# Interface mutations in an antibody against a bacterial nucleotidyl transferase domain protein

The target was a bacterial polymerase nucleotidyl transferase domain-containing protein.

Target sequence: MLYDVLQEKRDLILKIADDHGIYNVRVFGSVARHEDGPTSDLDLLVEFEKDRSLFDLVRFKQEIEDILGIKVDVVTENAIHWGMKEDVVNGAIQL

Starting antibody Fv, numbered sequentially along each chain: VH: EVQLVQSGAEVKKPGESLKISCKGSGYDFERSNTGWVRQMPGKGLEWMGIITYVLDEARYSPSFQGQVTISADKSITTAYLQWSSLKASDTAMYYCARREIDGGYRERELWGQGTLVTVSS VL: DIVMTQTPLSSPVTLGQPASISCRSSQSMNSLDSLARLSWLQQRPGQPPRLLIYEVSTRASGVPDRFSGSGAGTDFTLKISRVEAEDVGVYYCMQRDRQQLTFGGGTKVEIK

The predicted pose of the binder on its target:
């Protein structure tokens, strides 16, 4: 299960996040519900420091993709569609 | 600085097995990956596959899937490329390449010196 | 299954003159949530490849500023503003998408 891999490598993922000014890293979507399959994306909900650019977010996403070999989607609460926001935030689990 | 050292040249016969190595030192092993590249005599570069050390999992180019095995030994920072049964068409130079990113987003990509593999009867 | 197409195959150049090498990908390398990971490698005669440019336009450590990269989408270019004798060799573009890598066919730069 991808969730178990994330927990095993938690310290590495959080260090990579910190390098990019990213914090409050949460998992949502199919991986958070333990419903992931071989083609599932990893969905991460994050915050980032105000003095950081969108490039930090994209580089974080791509570094995690390099490590895991799967597509990773990284979003902030402000980027979530209003109709889905409550479900995503409430279903997210802290990494 | 990070250096990649590959095992020495090999002369083999068709049907023999072979395992060549690529040893690195002095870098962040968990965030790195190692790829293998074939260069046939007088030809360009061909990506064969890659291994990530955090998952200990190899991924292959479609052209090389099932043709070779890529593996690693994290305890000695070494990656391997392995054939169970060599063919004459495997005669080539084989490079390893290792990619890493430091915390300042500066990419480093280092290449081994190459291992010449000659397969002939 | 991304294909990288390089032109020209050979670029004979007079010393001190510019050279320009093109690389075209079969799929766009930019999107809202990704940066193009297009690199350029140099392989001098008898040597392993070395990284020149990564992320389209960022020079690797120790690479002279006469080398520059540009492009977006499907079209990318490596330029050498003034070719020197040490620039002889084969140049490859390379793309990375997660754990998939693809090389261009190579462009030979030589002094005429």
């Amino acid at each position: 299960m991808l969730y178990d891999v994330l927990q095993e490598k938690r310290d590495l993922i959080l260090k990579i996040a910190d390098d990019h000014g990213i914090y409050n890293v949460r998992v949502f979507g199919s991986v958070a519900r333990h419903e992931d399959g071989p083609t599932s994306d990893l969905d991460l909900l994050v915050e980032f420091e105000k003095d950081r650019s969108l490039f930090d977010l994209v580089r974080f996403k791509q570094e995690i993709e390099d490590i895991l070999g799967i597509k990773v989607d990284v979003v902030t609460e402000n980027a979530i569609h209003w109709g889905m926001k409550e479900d995503v935030v409430n279903g997210a689990i802290q990494l | 600085e990070v250096q990649l050292v590959q095992s020495g040249a090999e002369v083999k016969k068709p049907g023999e097995s072979l395992k060549i190595s690529c040893k690195g030192s002095g870098y962040d092993f968990e965030r790195s990956n190692t790829g293998w590249v074939r260069q046939m005599p007088g030809k360009g570069l061909e990506w064969m596959g890659i291994i990530t050390y955090v998952l200990d999992e190899a991924r292959y180019s479609p052209s090389f899937q099932g043709q070779v095995t890529i593996s690693a030994d994290k305890s000695i920072t070494t990656a391997y490329l392995q054939w169970s049964s060599l063919k004459a068409s495997d005669t080539a130079m084989y490079y390893c390449a290792r990619r890493e990113i430091d915390g300042g987003y500066r990419e480093r990509e280092l290449w081994g010196q190459g291992t010449l593999v000659t397969v002939s009867s | 299954d991304i294909v990288m197409t390089q032109t020209p195959l050979s670029s004979p150049v007079t010393l001190g003159q510019p050279a320009s090498i093109s690389c075209r990908s079969s799929q766009s390398m930019n999107s809202l949530d990704s940066l193009a990971r297009l690199s350029w490698l140099q392989q001098r005669p008898g040597q392993p490849p070395r990284l020149l440019i990564y992320e389209v336009s960022t020079r690797a450590s120790g690479v002279p500023d006469r080398f520059s990269g540009s492009g977006a989408g499907t079209d990318f270019t490596l330029k050498i503003s003034r070719v020197e004798a040490e620039d002889v060799g084969v140049y490859y573009c390379m793309q990375r998408d997660r754990q998939q890598l693809t090389f261009g066919g190579g462009t030979k730069v030589e002094i005429k």

All structures and binding effects here were predicted by a model, so experiments might show something different.

## 1. Heavy-chain G103S and Y105G

The starting antibody was the first template, the design to be mutated and compared against. In its CDR-H3 loop, heavy-chain G103 grazed target D19, while heavy-chain Y105 lay against target H20 and R59 and hydrogen-bonded to target R52 and D56.

Together, G103S and Y105G left predicted stability about the same and were not kept. The serine still only grazed target D19, and the new glycine had no lasting contact. The tyrosine may have contributed less than its contacts suggested.

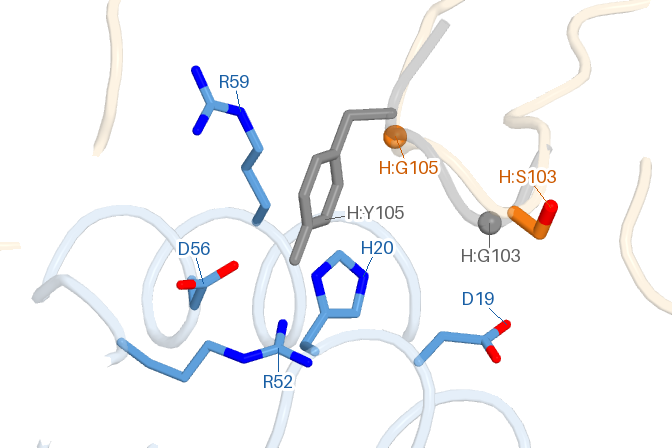
Heavy-chain G103S and Y105G, with old side chains in gray, new ones in orange, and target D19, H20, R52, D56 and R59 in blue. Each close-up shows one of several predicted models, with close polar atoms joined by dashes; some don't hold up in repeat predictions, and the text doesn't count them.

## 2. Heavy-chain A58S and Y105G

This design paired heavy-chain Y105G, removing the same tyrosine contacts, with heavy-chain A58S in CDR-H2, where the alanine had no steady target partner.

The complex was predicted to be about as stable as before, and the template stayed. Neither new residue engaged the target. With a different accompanying mutation giving the same result, a dispensable tyrosine seemed likelier than hidden compensation.

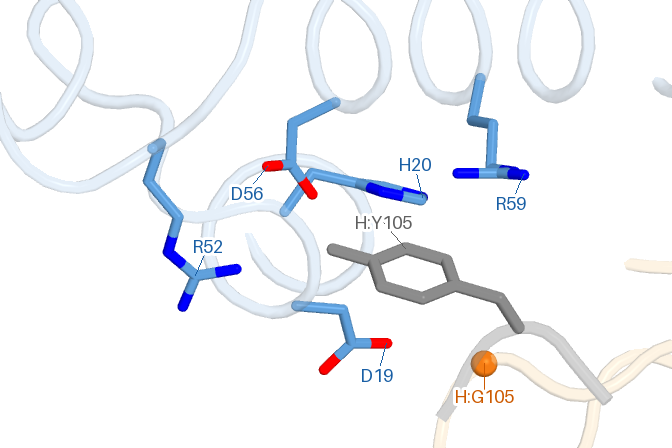
Heavy-chain Y105G with target D19, H20, R52, D56 and R59.

## 3. Heavy-chain T52I and light-chain A36L

Both mutations added hydrophobic bulk. Heavy-chain T52 in CDR-H2 had brushed target D66 and I67, and light-chain A36 in CDR-L1 had made no consistent contact.

The pair was predicted to stabilize the complex greatly, and this design became the template.

Heavy-chain I52 lightly touched target I67, L68 and G69 at the end of a helix. Light-chain L36 settled against target F55 and V58, joined by light-chain L32, and heavy-chain N33 gained a hydrogen bond to the target D66 backbone. Meanwhile, heavy-chain L55 left target L68, and light-chain L35 left target F55. Shielding nonpolar surface from water probably helped, although neither mutation could be credited alone.

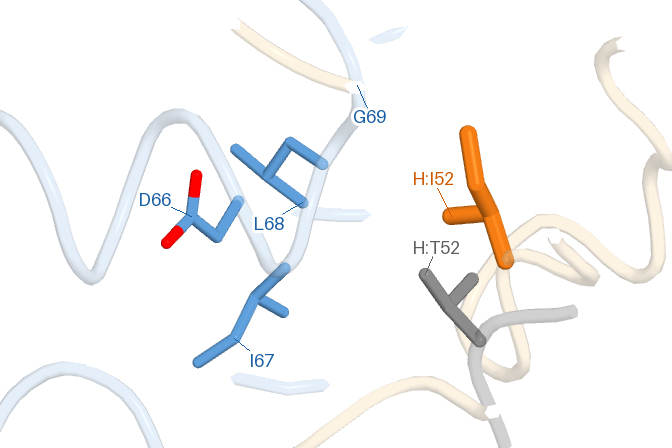
Heavy-chain T52I with target D66, I67, L68 and G69.

## 4. Heavy-chain N33F and light-chain R98W

Aromatic rings replaced two polar side chains. Heavy-chain N33 in CDR-H1 had hydrogen-bonded to the target D66 backbone. Light-chain R98 in CDR-L3 had formed a salt bridge with target E65 while sitting near the like charge of target K61.

These mutations were predicted to destabilize the complex and were dropped.

The phenylalanine rested on target D66, the tryptophan covered target loop residues G69, I70 and K71, and light-chain R96 lost its hydrogen bond to target Q62. The added packing apparently failed to repay the lost polar interactions, though each mutation's share was unclear.

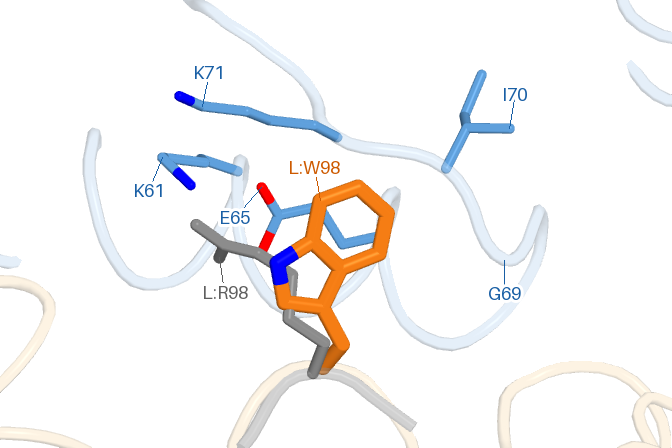
Light-chain R98W with target K61, E65, G69, I70 and K71.

## 5. Heavy-chain Y105G

Here Y105G was made alone. In the current template, heavy-chain Y105 hydrogen-bonded to target R52.

Predicted stability hardly moved, and the template was retained. Glycine made no steady contact, so the hydrogen bond seemed to be worth little, perhaps because water could satisfy the same groups.

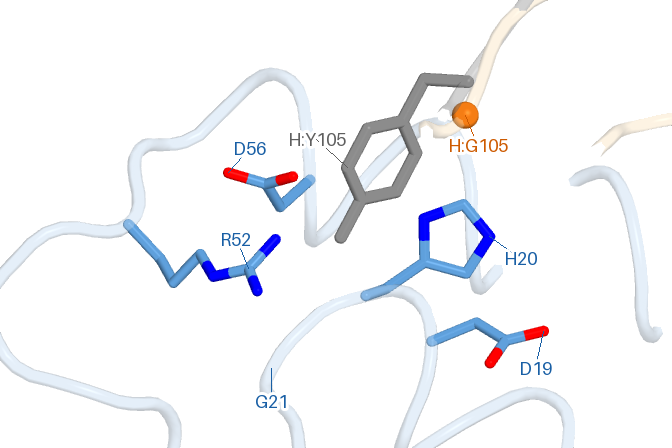
Heavy-chain Y105G with target D19, H20, G21, R52 and D56.

## 6. Heavy-chain R31L

Heavy-chain R31 in CDR-H1 lay along target L12 and I16 and formed salt bridges with target D19 and E63, despite the nearby positive charge of target K15.

Leucine in its place was predicted to destabilize the complex, so the arginine stayed.

Of those partners, the leucine kept only target L12. Elsewhere, light-chain R96 lost its bond to target Q62. Arginine probably suited this site because its long hydrocarbon stem could cover nonpolar residues while its charged tip reached acidic ones.

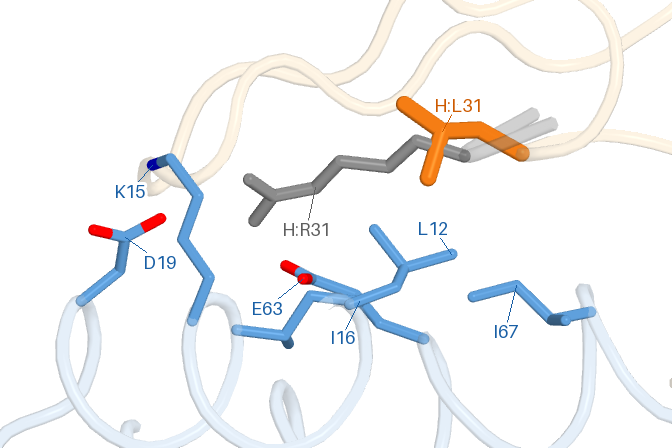
Heavy-chain R31L with target L12, K15, I16, D19, E63 and I67.

## 7. Light-chain R98M

This mutation removed the charge of light-chain R98, which paired with target E65 but also lay close to target K61.

The prediction showed no appreciable change in stability, and the template stood. Methionine leaned against target E65 and I70. That packing, with relief from charge repulsion, may have offset the lost salt bridge.

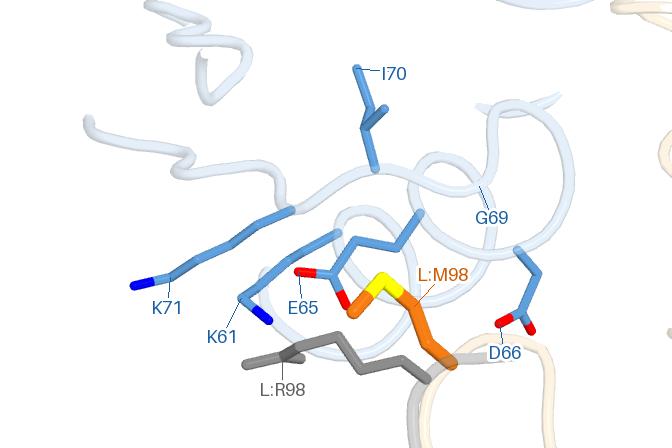
Light-chain R98M with target K61, E65, D66, G69, I70 and K71.

## 8. Heavy-chain Y105F

Heavy-chain Y105, hydrogen-bonded to target R52, lost its hydroxyl group but kept its ring.

The mutation was predicted neither to stabilize nor to destabilize the complex, and it was not adopted. Phenylalanine merely skimmed target D19. Together with the glycine results, this suggested that neither hydroxyl nor ring mattered much.

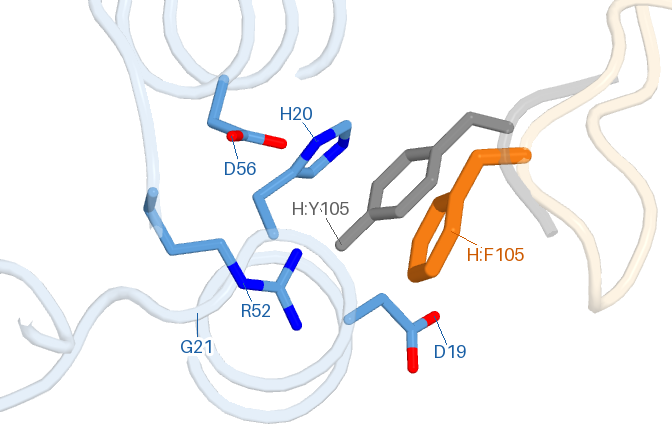
Heavy-chain Y105F with target D19, H20, G21, R52 and D56.

## 9. Light-chain D33L and L36T

Both mutations fell in CDR-L1. Light-chain D33 had a salt bridge with target K61 and hydrogen bonds with target Q62, near the like charge of target E65. Light-chain L36 covered target F55 and V58.

Modelled stability remained roughly level, leaving the template in place.

The threonine made no steady contact, but light-chain L33 reached target L54 and F55, and light-chain L35 met target F55, V58 and R59. Light-chain R37 lost its salt bridge to target E65. The loop seemed to compensate by covering the same hydrophobic patch with different leucines.

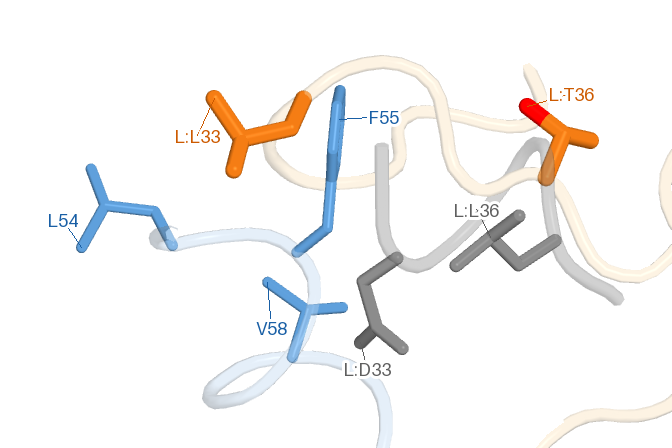
Light-chain D33L and L36T with target L54, F55 and V58, the old antibody overlaid on the new pose.

## 10. Heavy-chain V54W and light-chain R96H

Heavy-chain V54 in CDR-H2 touched target K9. Light-chain R96 in CDR-L3 hydrogen-bonded to target Q62 and formed a salt bridge with target D66.

Changing them to tryptophan and histidine was predicted to destabilize the complex, and neither mutation was kept.

The tryptophan spread across target V5, K9, L12, I13, I67 and L68, whereas the histidine had no steady partner. Light-chain R37 picked up a salt bridge to target D66. Losing the arginine may have outweighed these gains, or the tryptophan may have crowded its site.

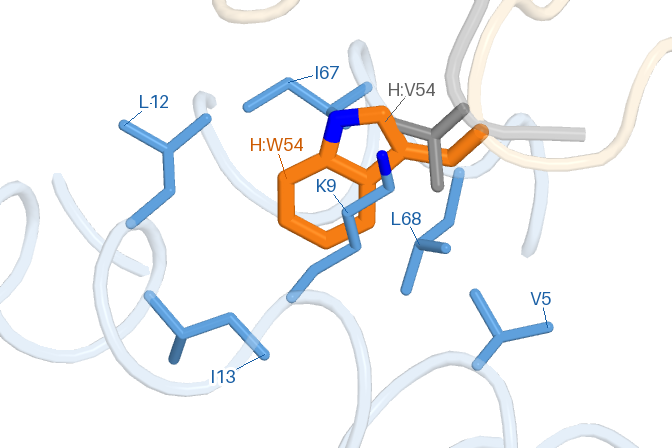
Heavy-chain V54W with target V5, K9, L12, I13, I67 and L68.

## 11. Heavy-chain D28W

Tryptophan replaced heavy-chain D28, a CDR-H1 residue in faint contact with target L12.

The predicted effect was negligible, so the template was unchanged. The ring lay over target D11, L12 and K15, while heavy-chain Y105 lost its bond to target R52. This partly charged helical surface perhaps offered little reward for a large aromatic group.

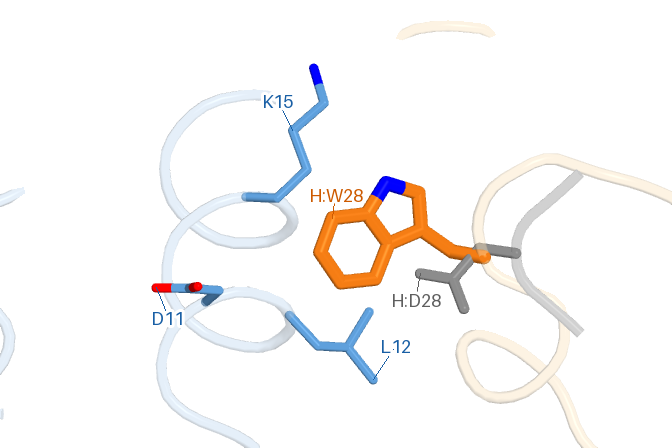
Heavy-chain D28W with target D11, L12 and K15.

## 12. Light-chain Q99G

Light-chain Q99 in CDR-L3 rested against target G69, just past the end of a helix.

Removing its side chain was predicted to stabilize the complex, and Q99G joined heavy-chain T52I and light-chain A36L in the template.

The glycine's backbone hydrogen-bonded to target D66, and neighboring light-chain R98 gained contact with target G69. Hydrogen bonds from heavy-chain Y105 to target R52 and from light-chain R96 to target Q62 disappeared. Glycine's small size and conformational freedom probably let the loop fit the helix end more closely.

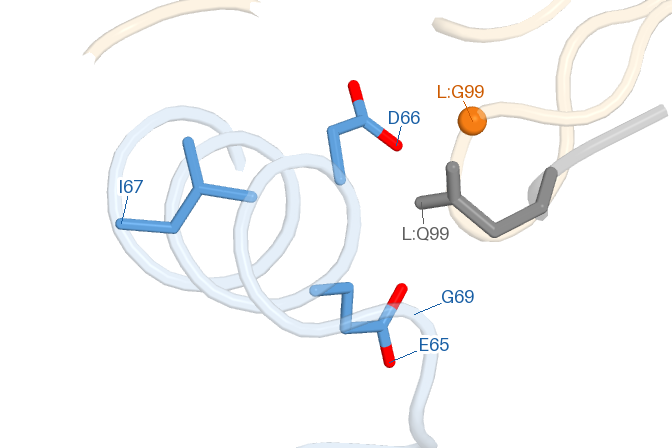
Light-chain Q99G with target E65, D66, I67 and G69.

## 13. Heavy-chain R31Y and light-chain R98Y

Two arginines became tyrosines. Heavy-chain R31 had touched target L12 and I16 and paired with target D19 and E63. Light-chain R98 had contacted target E65, G69 and I70, with a backbone hydrogen bond to target D66.

A large destabilization was predicted, and the template kept both arginines.

Heavy-chain Y31 retained only target L12, and heavy-chain E30 lost its salt bridge to target K9. Light-chain Y98 met target E65, I70 and K71 but lacked the backbone bond. Designs 6 and 7 pointed to heavy-chain R31 as the likelier source of the loss, though the light-chain ring could have added to it.

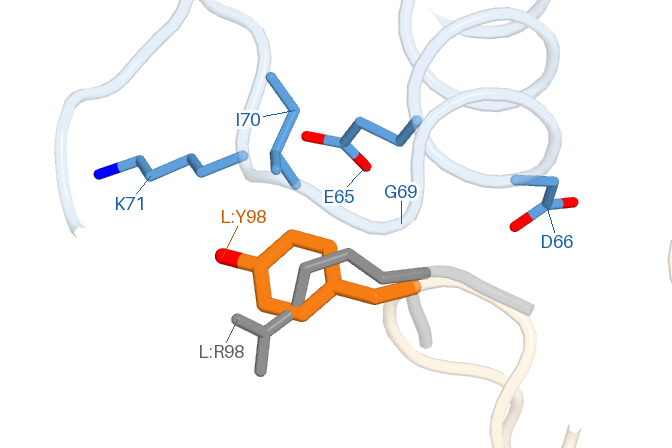
Light-chain R98Y with target E65, D66, G69, I70 and K71.

## 14. Heavy-chain Y27H

Heavy-chain Y27 in CDR-H1 had no persistent contact with the target.

With histidine there, predicted stability was essentially unchanged, and the mutation was set aside. The histidine also stayed clear of the target. Heavy-chain D28 gained a salt bridge to target K15 and heavy-chain Y105 met target R59, but the contacts did not explain why these brought no benefit.

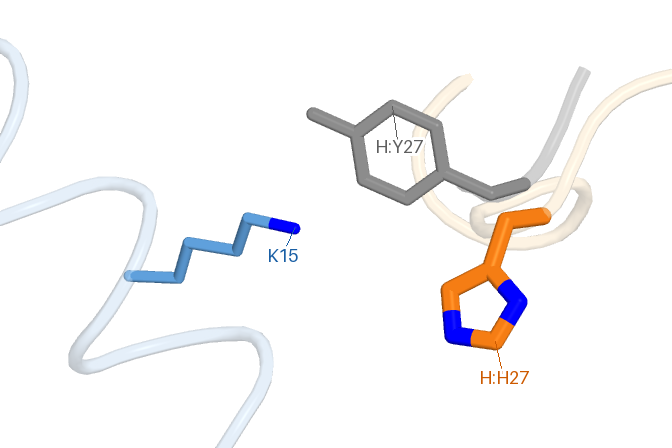
Heavy-chain Y27H with target K15.

## 15. Heavy-chain N33M and light-chain G99N

Both mutated residues had hydrogen-bonded to target D66, heavy-chain N33 to its backbone and light-chain G99 through the glycine's own backbone.

The combination was predicted to destabilize the complex severely and was discarded.

Both bonds vanished. The methionine simply leaned on target D66, the new asparagine scarcely reached target G69, and light-chain R98 lost its contact with that glycine. The result fitted the idea that close hydrogen bonding at this helix end mattered, without separating the two mutations.

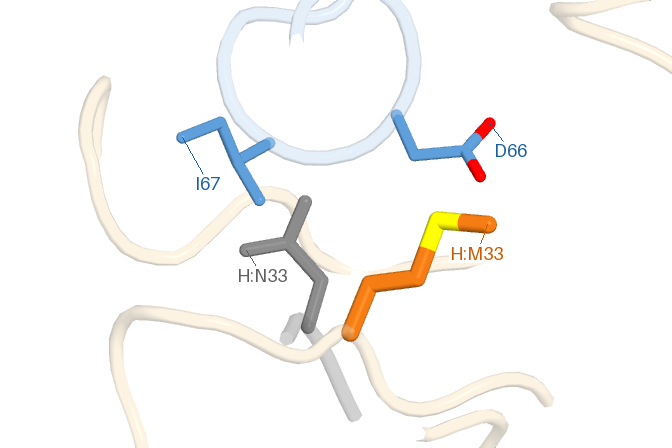
Heavy-chain N33M with target D66 and I67.

## The best design and what the predictions favored

Design 12 was the best overall. Its heavy-chain T52I, light-chain A36L and light-chain Q99G were together predicted to stabilize the complex greatly relative to the start.

Its sequence: VH: EVQLVQSGAEVKKPGESLKISCKGSGYDFERSNTGWVRQMPGKGLEWMGIIIYVLDEARYSPSFQGQVTISADKSITTAYLQWSSLKASDTAMYYCARREIDGGYRERELWGQGTLVTVSS VL: DIVMTQTPLSSPVTLGQPASISCRSSQSMNSLDSLLRLSWLQQRPGQPPRLLIYEVSTRASGVPDRFSGSGAGTDFTLKISRVEAEDVGVYYCMQRDRGQLTFGGGTKVEIK

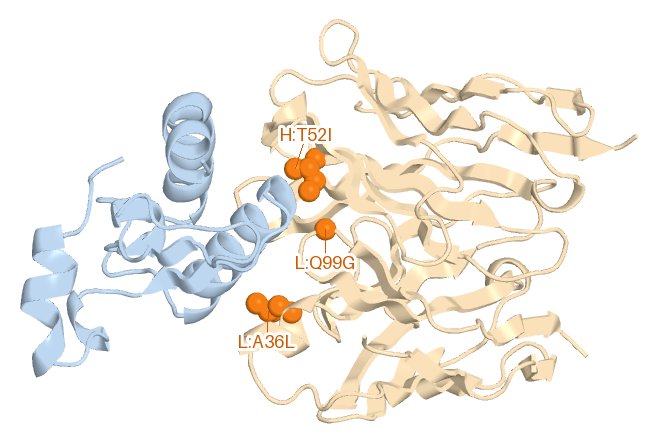
The whole final complex, with the target in pale blue, the antibody in pale orange, and side chains that differ from the start as orange spheres.

The predictions favored a close fit around target D66 to G69. Heavy-chain N33 and the backbone of light-chain G99 supplied hydrogen bonds to target D66, heavy-chain R99 and light-chain R96 paired with its charge, and nonpolar heavy-chain I52 sat against target L68. They also favored leucines in CDR-L1 over target L54, F55 and V58, supplied by light-chain L32 and L36, although another arrangement fared similarly.

The clearest preferences, each supported by a single mutation, were glycine over glutamine at light-chain position 99 and arginine over leucine at heavy-chain position 31, where a long, positive side chain could reach target D19 and E63. Heavy-chain positions 27, 28 and 105 tolerated the changes tried, and light-chain position 98 accepted methionine.

The predictions argued against giving up the heavy-chain R31 salt bridges and, less certainly because the mutations came in pairs, against replacing the polar partners of target D66. They gave no support to adding aromatic bulk simply to touch more of the target.